# Substitutions in a minibinder against a DUF1284 protein

Target, a DUF1284 domain-containing protein from Faecalibacillus: MNIKITPYHLFCIIKKYGENIELFHPDLKKQNDYYFVANSIIYRDIKFIAFTISEDDICKPCVYNEDNLCKVRDESYKNINKIIFDKLELVENNFYDFNYIIQLLQRKINFKMINECYYSCSINEKRKILRNMENGLNKLMNKQ

Starting binder, 64 residues: NKIEKKIEELERKIKIFEEGIKAFEEFVKVKGGNEFRPRFLEKFKARLEALKAKLEKAKEELKK

The two are predicted to dock like this:
């Protein structure tokens, strides 16, 4: 199965997976496909993944229902996506092998990247984010 | 006591999947479907059945 996602959403999903979430529960108050996409990622149902700065597969339903679900209008969100595209040398809308992306993230994720992406967070929050990202990536690699 | 821990872990995972699948089914009922949502439900239901099979096998092993 293939998806198109913003790098920000992938980071959020991996971080939360590292926070001891085993299944993302749907919330009927939210009108997006976040938990369908997130669960497909953490259970390795995704073979190929493409990246975009624009509307992704999570946000499509949300546009129709005016749900303010994921801080999509925040400038820090746009900056995070640009930083991740640059650091991973991603080509927008190009499909990558999902295993390749997870391995690439394991090599590239470090405190410097977290500090730039989450610059408004405290140093303790940034350290927690890094640990959760590392844990989430390790769990993804162990699931096959 | 290893088998008992395995049974407890499987029961916990099964409950999580049962509650999650019900919530996903309700979401699809309320919001409608697309090509992605039915494929997701099918795969997750198959995972739930695999967990249930593992639980039954572990319960049989405990009786030995």
């Amino acid at each position: 199965m293939n998806i198109k996602i913003t790098p920000y959403h992938l980071f959020c999903i991996i971080k939360k997976y590292g926070e001891n979430i085993e299944l993302f529960h749907p919330d009927l108050k939210k009108q997006n496909d976040y938990y369908f996409v997130a669960n497909s990622i953490i259970y390795r149902d995704i073979k190929f993944i493409a990246f975009t700065i624009s509307e992704d597969d999570i946000c499509k339903p949300c546009v129709y229902n005016e749900d303010n679900l994921c801080k999509v209008r925040d400038e820090s969100y746009k900056n995070i996506n640009k930083i991740i595209f640059d650091k991973l040398e991603l080509v927008e809308n190009n499909f990558y092998d999902f295993n390749y992306i997870i391995q690439l993230l394991q090599r590239k994720i470090n405190f410097k990247m977290i500090n730039e992406c989450y610059y408004s967070c405290s140093i303790n929050e940034k350290r927690k984010i890094l640990r959760n990202m590392e844990n989430g990536l390790n769990k993804l690699m162990n699931k096959q | 006591n290893k088998i008992e821990k395995k049974i407890e872990e499987l029961e916990r995972k099964i409950k999580i999947f049962e509650e999650g699948i019900k919530a996903f089914e309700e979401f699809v009922k309320v919001k409608g479907g697309n090509e992605f949502r039915p494929r997701f439900l099918e795969k997750f239901k198959a995972r739930l059945e695999a967990l249930k099979a593992k639980l039954e096998k572990a319960k049989e092993e405990l009786k030995k």

Two binder helices face a site formed mainly by a target loop, Glu22 to Asp33, and a target helix bearing Tyr35, Phe36, Asn39, Ser40 and Tyr43, with Asp45 just beyond. All structures and outcomes here are computed, with no affinity measurements behind them.

Each trial alters the incumbent, the best binder so far. Substitutions carry forward only when a variant becomes the incumbent.

## Trial 1

Binder Ile16 rests against target Leu23. What follows from changing isoleucine 16 to aspartate?

Prediction: Predicted binding is essentially unchanged. The variant cannot be placed reliably on the target, so contacts offer no explanation.

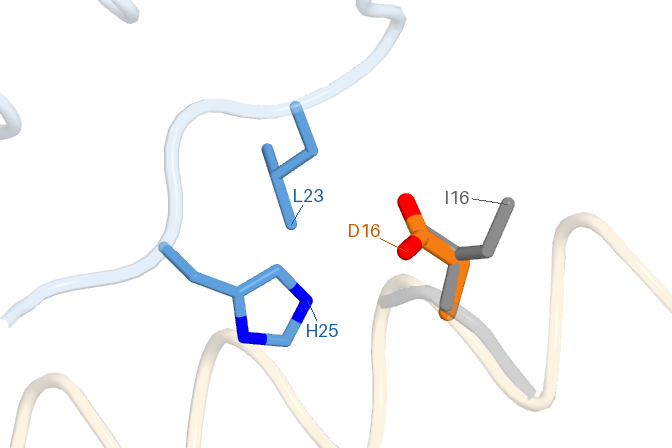
Isoleucine 16 to aspartate, overlaid on the incumbent's pose near target Leu23 and His25 (old side chain gray, new orange, target blue). These views use one predicted model apiece and draw its polar contacts as dashes; the description keeps to bonds found in a majority of the models.

## Trial 2

Binder Phe24 touches target Pro26, Tyr35 and Phe36, while binder Arg37 salt-bridges target Asp33 and touches target Phe36. What happens on changing phenylalanine 24 to methionine and arginine 37 to histidine?

Prediction: The variant is predicted to bind far better and becomes the incumbent. Met24 contacts target Leu23 and Tyr35; His37 hydrogen-bonds to target Asp33 and still meets target Phe36. Flexible methionine may fit more easily, but neither substitution can be credited alone.

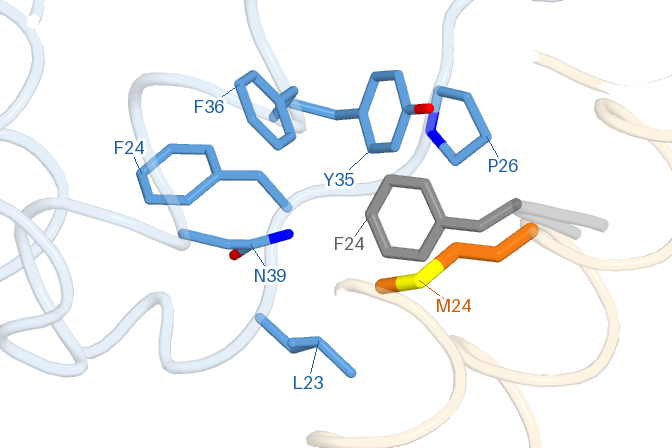
Phenylalanine 24 to methionine, among target Leu23, Pro26, Tyr35 and Phe36.

## Trial 3

Binder Ile16 now only grazes target Glu22 and Leu23. How does isoleucine 16 to serine fare?

Prediction: Predicted binding is greatly reduced. No reliable pose emerges, and isoleucine's faint contacts do not explain so large a loss.

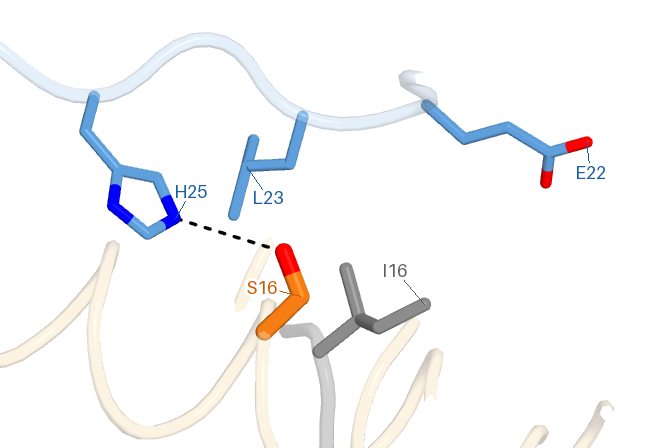
Isoleucine 16 to serine, beside target Glu22, Leu23 and His25.

## Trial 4

Binder Phe40 lies against target Tyr35, Phe36 and Asn39. What does phenylalanine 40 to leucine do?

Prediction: It is predicted to be harmful. Of those partners, Leu40 keeps only target Phe36, probably covering less of the helix while offering no hydrogen bonds in return.

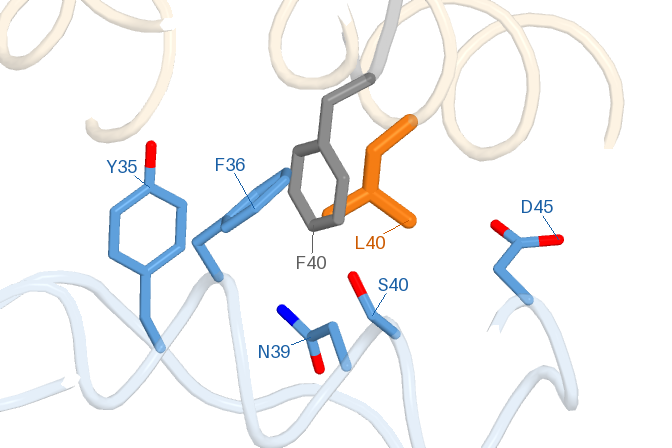
Phenylalanine 40 to leucine, facing target Tyr35, Phe36 and Asn39.

## Trial 5

Binder Glu19 brushes target His25, and binder Phe44 contacts target Leu23, Asn39 and Tyr43. What comes of glutamate 19 to aspartate with phenylalanine 44 to leucine?

Prediction: This design is predicted to bind worse. Asp19 remains peripheral, while Leu44 reaches only target Leu23. Losing the ring is the likelier cause, though it is not tested alone.

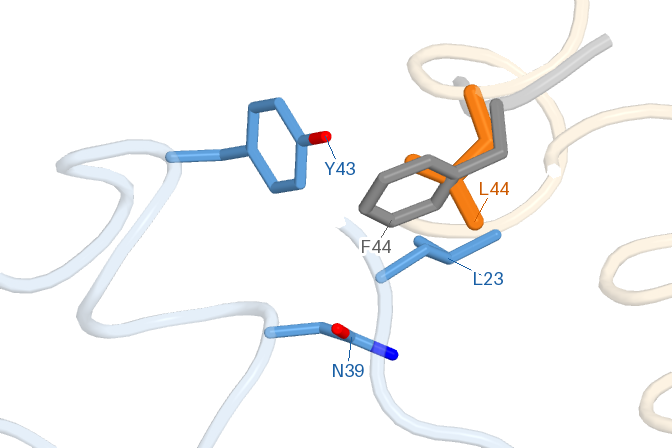
Phenylalanine 44 to leucine, near target Leu23, Asn39 and Tyr43.

## Trial 6

Binder Ala23 sits against target His25. What is the effect of alanine 23 to isoleucine?

Prediction: Predicted binding is reduced. Ile23 touches both target His25 and Pro26, but its branched bulk may crowd the loop.

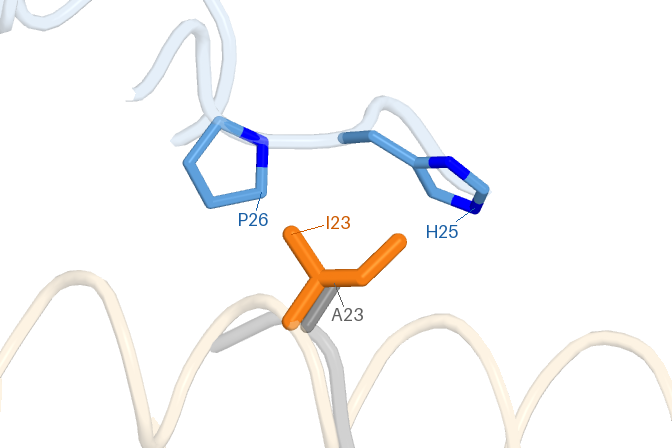
Alanine 23 to isoleucine, beside target His25 and Pro26.

## Trial 7

Binder Phe27 contacts target Pro26, Leu28, Gln31 and Tyr35; binder Phe44 spans target Leu23, Asn39 and Tyr43. What about phenylalanine 27 to methionine with phenylalanine 44 to alanine?

Prediction: The pair is predicted to be very harmful. Met27 retains only target Pro26 and Leu28, and Ala44 has no lasting partner. Lost packing at either position could be responsible.

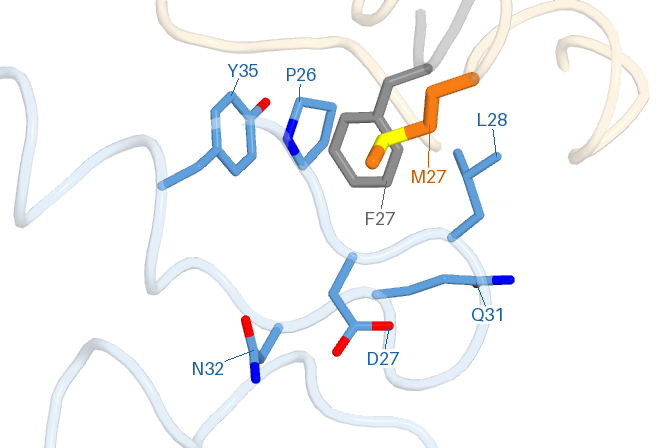
Phenylalanine 27 to methionine, among target Pro26, Leu28, Gln31 and Tyr35.

## Trial 8

Binder Phe36 has no consistent partner; binder His37 hydrogen-bonds to target Asp33 and touches target Phe36. How do phenylalanine 36 to aspartate and histidine 37 to asparagine fare together?

Prediction: The variant is predicted to bind far worse. Asp36 touches target Phe36, and Asn37 trades histidine's contacts for a hydrogen bond to target Tyr35. That trade may be costly, as may placing a carboxylate against an aromatic ring.

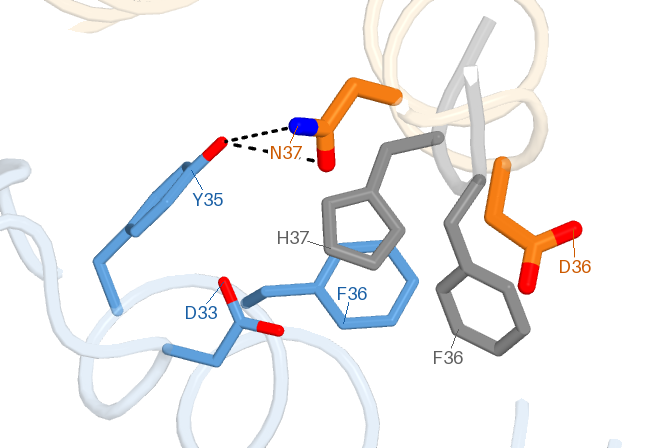
Phenylalanine 36 to aspartate and histidine 37 to asparagine, near target Asp33, Tyr35 and Phe36.

## Trial 9

Binder Phe40 still covers target Tyr35, Phe36 and Asn39. What follows from phenylalanine 40 to glutamine?

Prediction: Predicted binding is improved, making this the incumbent. Gln40 lies against target Phe36 and hydrogen-bonds to its backbone and to target Ser40. The amide apparently satisfies polar groups that neither phenylalanine nor leucine can.

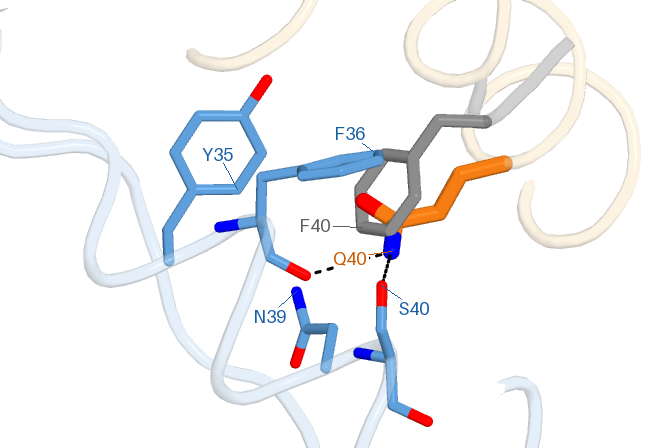
Phenylalanine 40 to glutamine, facing target Tyr35, Phe36, Asn39 and Ser40.

## Trial 10

Binder Gln40 hydrogen-bonds to target Ser40 and the target Phe36 backbone. What does glutamine 40 to asparagine do?

Prediction: It is predicted to be harmful. Asn40 keeps the serine bond but loses the backbone bond, probably because it is one methylene shorter.

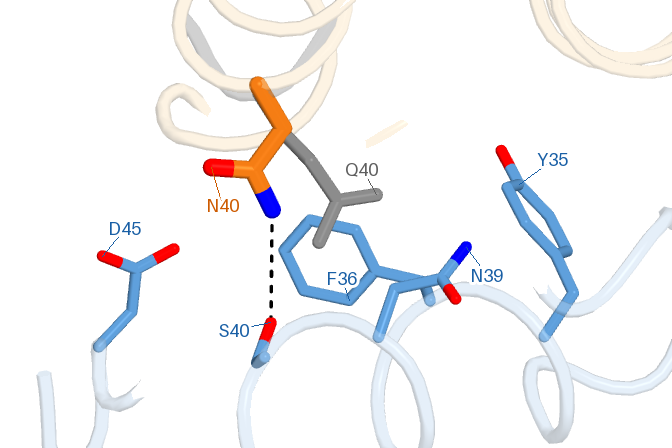
Glutamine 40 to asparagine, near target Phe36 and Ser40.

## Trial 11

With binder Gln40 making those same two bonds, how does glutamine 40 to glutamate fare?

Prediction: Predicted binding is sharply reduced. Glu40 still touches target Phe36 but loses both bonds and sits near target Asp45. Charge repulsion and the lack of a hydrogen-bond donor likely both contribute.

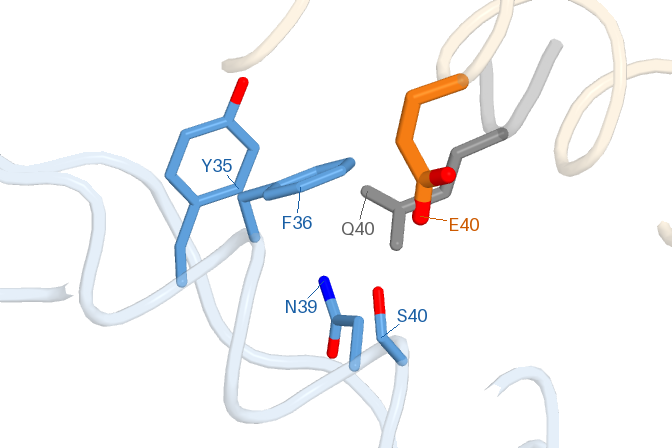
Glutamine 40 to glutamate, near target Phe36 and Ser40.

## Trial 12

Binder Lys31 touches target Gln31 and Pro61, hydrogen-bonding to the proline's backbone. What comes of lysine 31 to aspartate?

Prediction: This design is predicted to bind much worse. Asp31 holds no stable contact, presumably being too short and unable to donate a hydrogen bond to a backbone carbonyl.

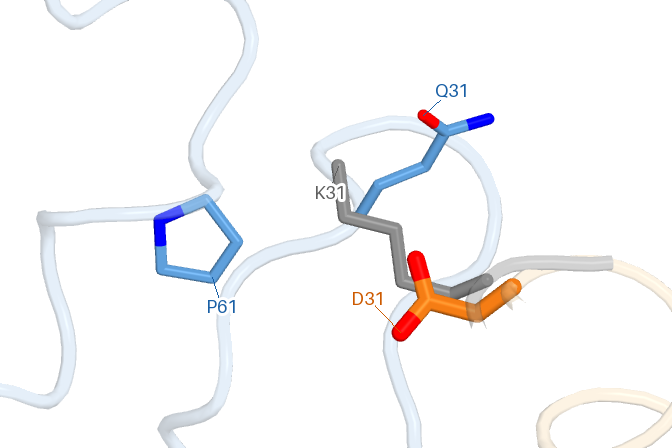
Lysine 31 to aspartate, with target Gln31 and Pro61.

## Trial 13

Binder His37 hydrogen-bonds to target Asp33 and leans on target Phe36. What is the effect of histidine 37 to tyrosine?

Prediction: Predicted binding is reduced. Tyr37 keeps the aspartate bond but leaves target Phe36, and binder Ile16 loses a backbone hydrogen bond to target His25. The larger ring may shift the binder.

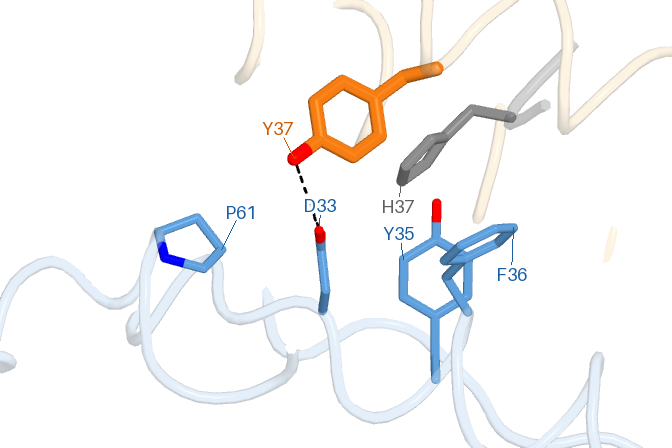
Histidine 37 to tyrosine, beside target Asp33, Tyr35 and Phe36.

## Trial 14

Binder Ile16 touches target Leu23 and bonds through its backbone to target His25; binder Gln40 bonds to target Phe36 and Ser40. What about isoleucine 16 to arginine with glutamine 40 to lysine?

Prediction: Together they are predicted to be very harmful. Arg16 adds a hydrogen bond to the target Leu23 backbone, and Lys40 salt-bridges target Asp45. However, the bond to target Phe36 disappears, as does binder Arg12's salt bridge with target Glu22. These losses may outweigh the gains, though neither substitution is isolated.

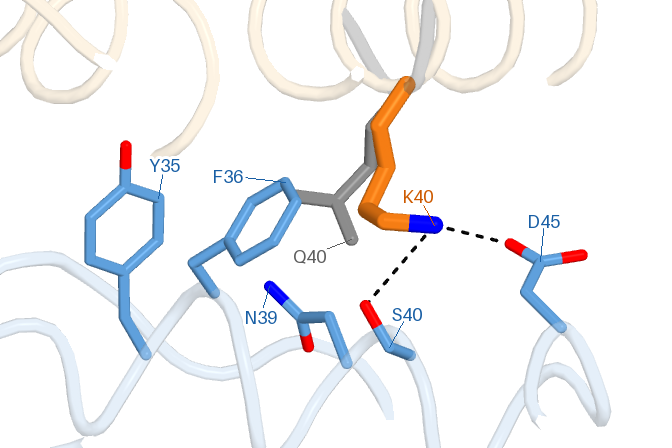
Glutamine 40 to lysine, near target Phe36, Ser40 and Asp45.

## Trial 15

Binder Lys31 still contacts target Gln31 and bonds to the target Pro61 backbone. What does lysine 31 to arginine do?

Prediction: It is predicted to be helpful, and the variant becomes the incumbent. Arg31 touches both residues, moves its hydrogen bond to the target Gln31 backbone and salt-bridges target Asp33. Its broad guanidinium group probably lets it serve both partners.

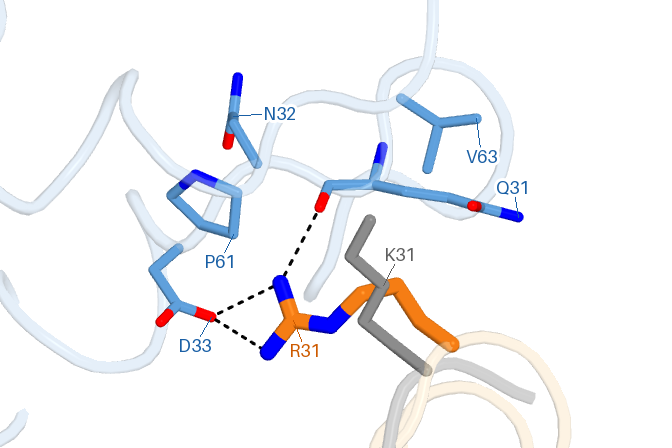
Lysine 31 to arginine, among target Gln31, Asp33 and Pro61.

## Trial 16

Binder Glu9 lies near the similarly charged target Glu22; binder Arg31 engages target Gln31, Asp33 and Pro61. What follows from glutamate 9 to histidine with arginine 31 to glycine?

Prediction: Predicted binding is greatly reduced. Neither new residue maintains contact with the target. Losing arginine's interactions, and perhaps helix stability, plausibly outweighs any relief from repulsion, but the two effects cannot be separated.

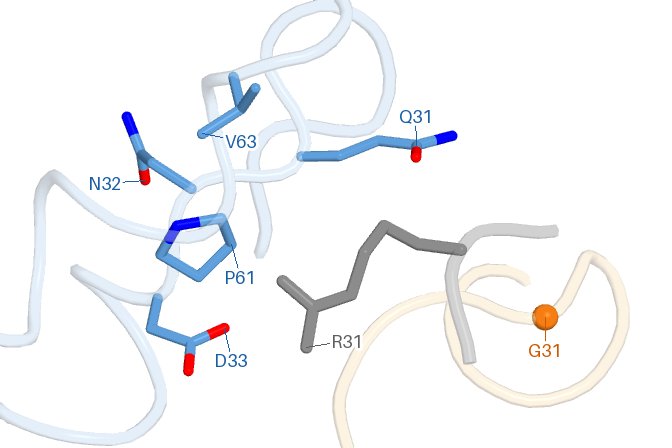
Arginine 31 to glycine, with target Gln31, Asp33 and Pro61.

## Trial 17

Asn34, in the binder's connecting loop, only skims target Phe36. How does asparagine 34 to aspartate fare?

Prediction: The variant is predicted to bind far worse. Contacts are unchanged and do not explain this; longer-range repulsion from target Asp33 is one possibility.

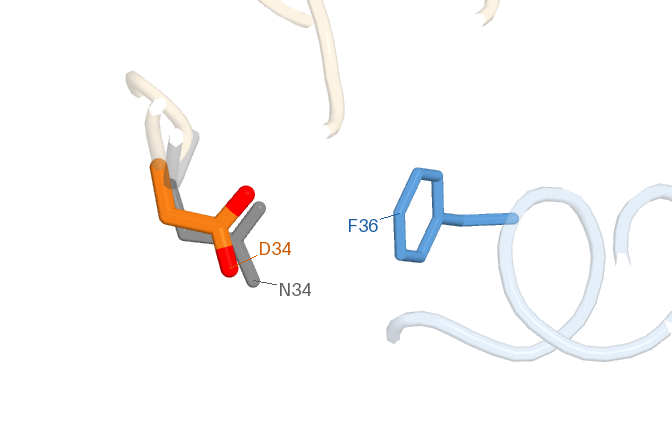
Asparagine 34 to aspartate, near target Phe36.

## Trial 18

Binder Ile16 touches target Leu23 and bonds through its backbone to target His25. What does isoleucine 16 to serine do in this incumbent?

Prediction: It is predicted to be harmless but brings no clear gain, so the incumbent stays. Ser16 adds a second hydrogen bond to target His25, perhaps offsetting the lost packing. The contrast with trial 3 suggests that its effect depends on the surrounding design.

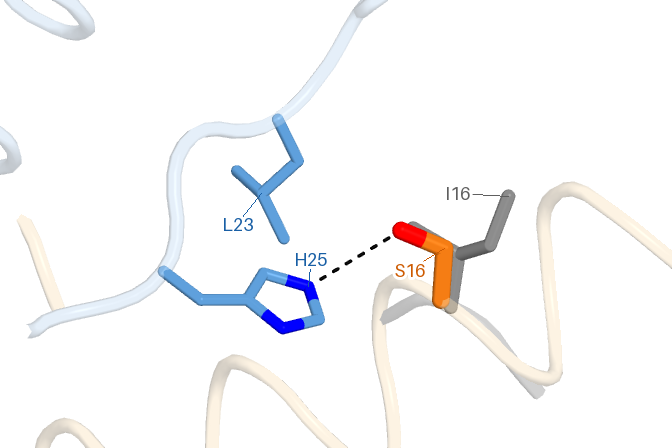
Isoleucine 16 to serine, beside target Leu23 and His25.

## What the target asks of a binder

Best design overall: NKIEKKIEELERKIKIFEEGIKAMEEFVKVRGGNEFHPRQLEKFKARLEALKAKLEKAKEELKK

It carries phenylalanine 24 to methionine, lysine 31 to arginine, arginine 37 to histidine and phenylalanine 40 to glutamine. Its interface is modelled with confidence, and it is predicted to bind far better than the start.

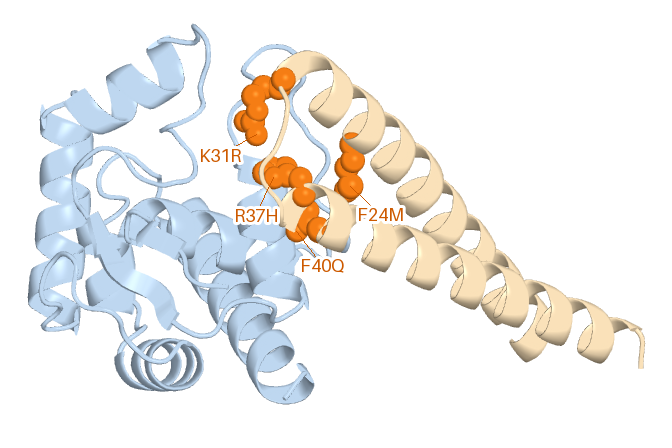
The final complex, with the target pale blue, the binder pale orange and substituted side chains as orange spheres.

The predictions favor a hydrophobic center, with binder Met24, Phe27 and Phe44 covering target Leu23, Pro26, Leu28, Tyr35 and Tyr43, although the evidence for these positions comes from paired substitutions. Around it they favor well-placed hydrogen-bonding groups: binder Gln40 reaching target Ser40 and the target Phe36 backbone, and binder Arg31 and His37 engaging target Asp33.

Binder position 16 tolerates polar residues only in some backgrounds. Elsewhere on the binder, the predictions favor keeping alanine at 23, retaining the rings at 27 and 44, and avoiding tyrosine at 37, shorter side chains at 40, and especially negative charge at 31, 34 or 40.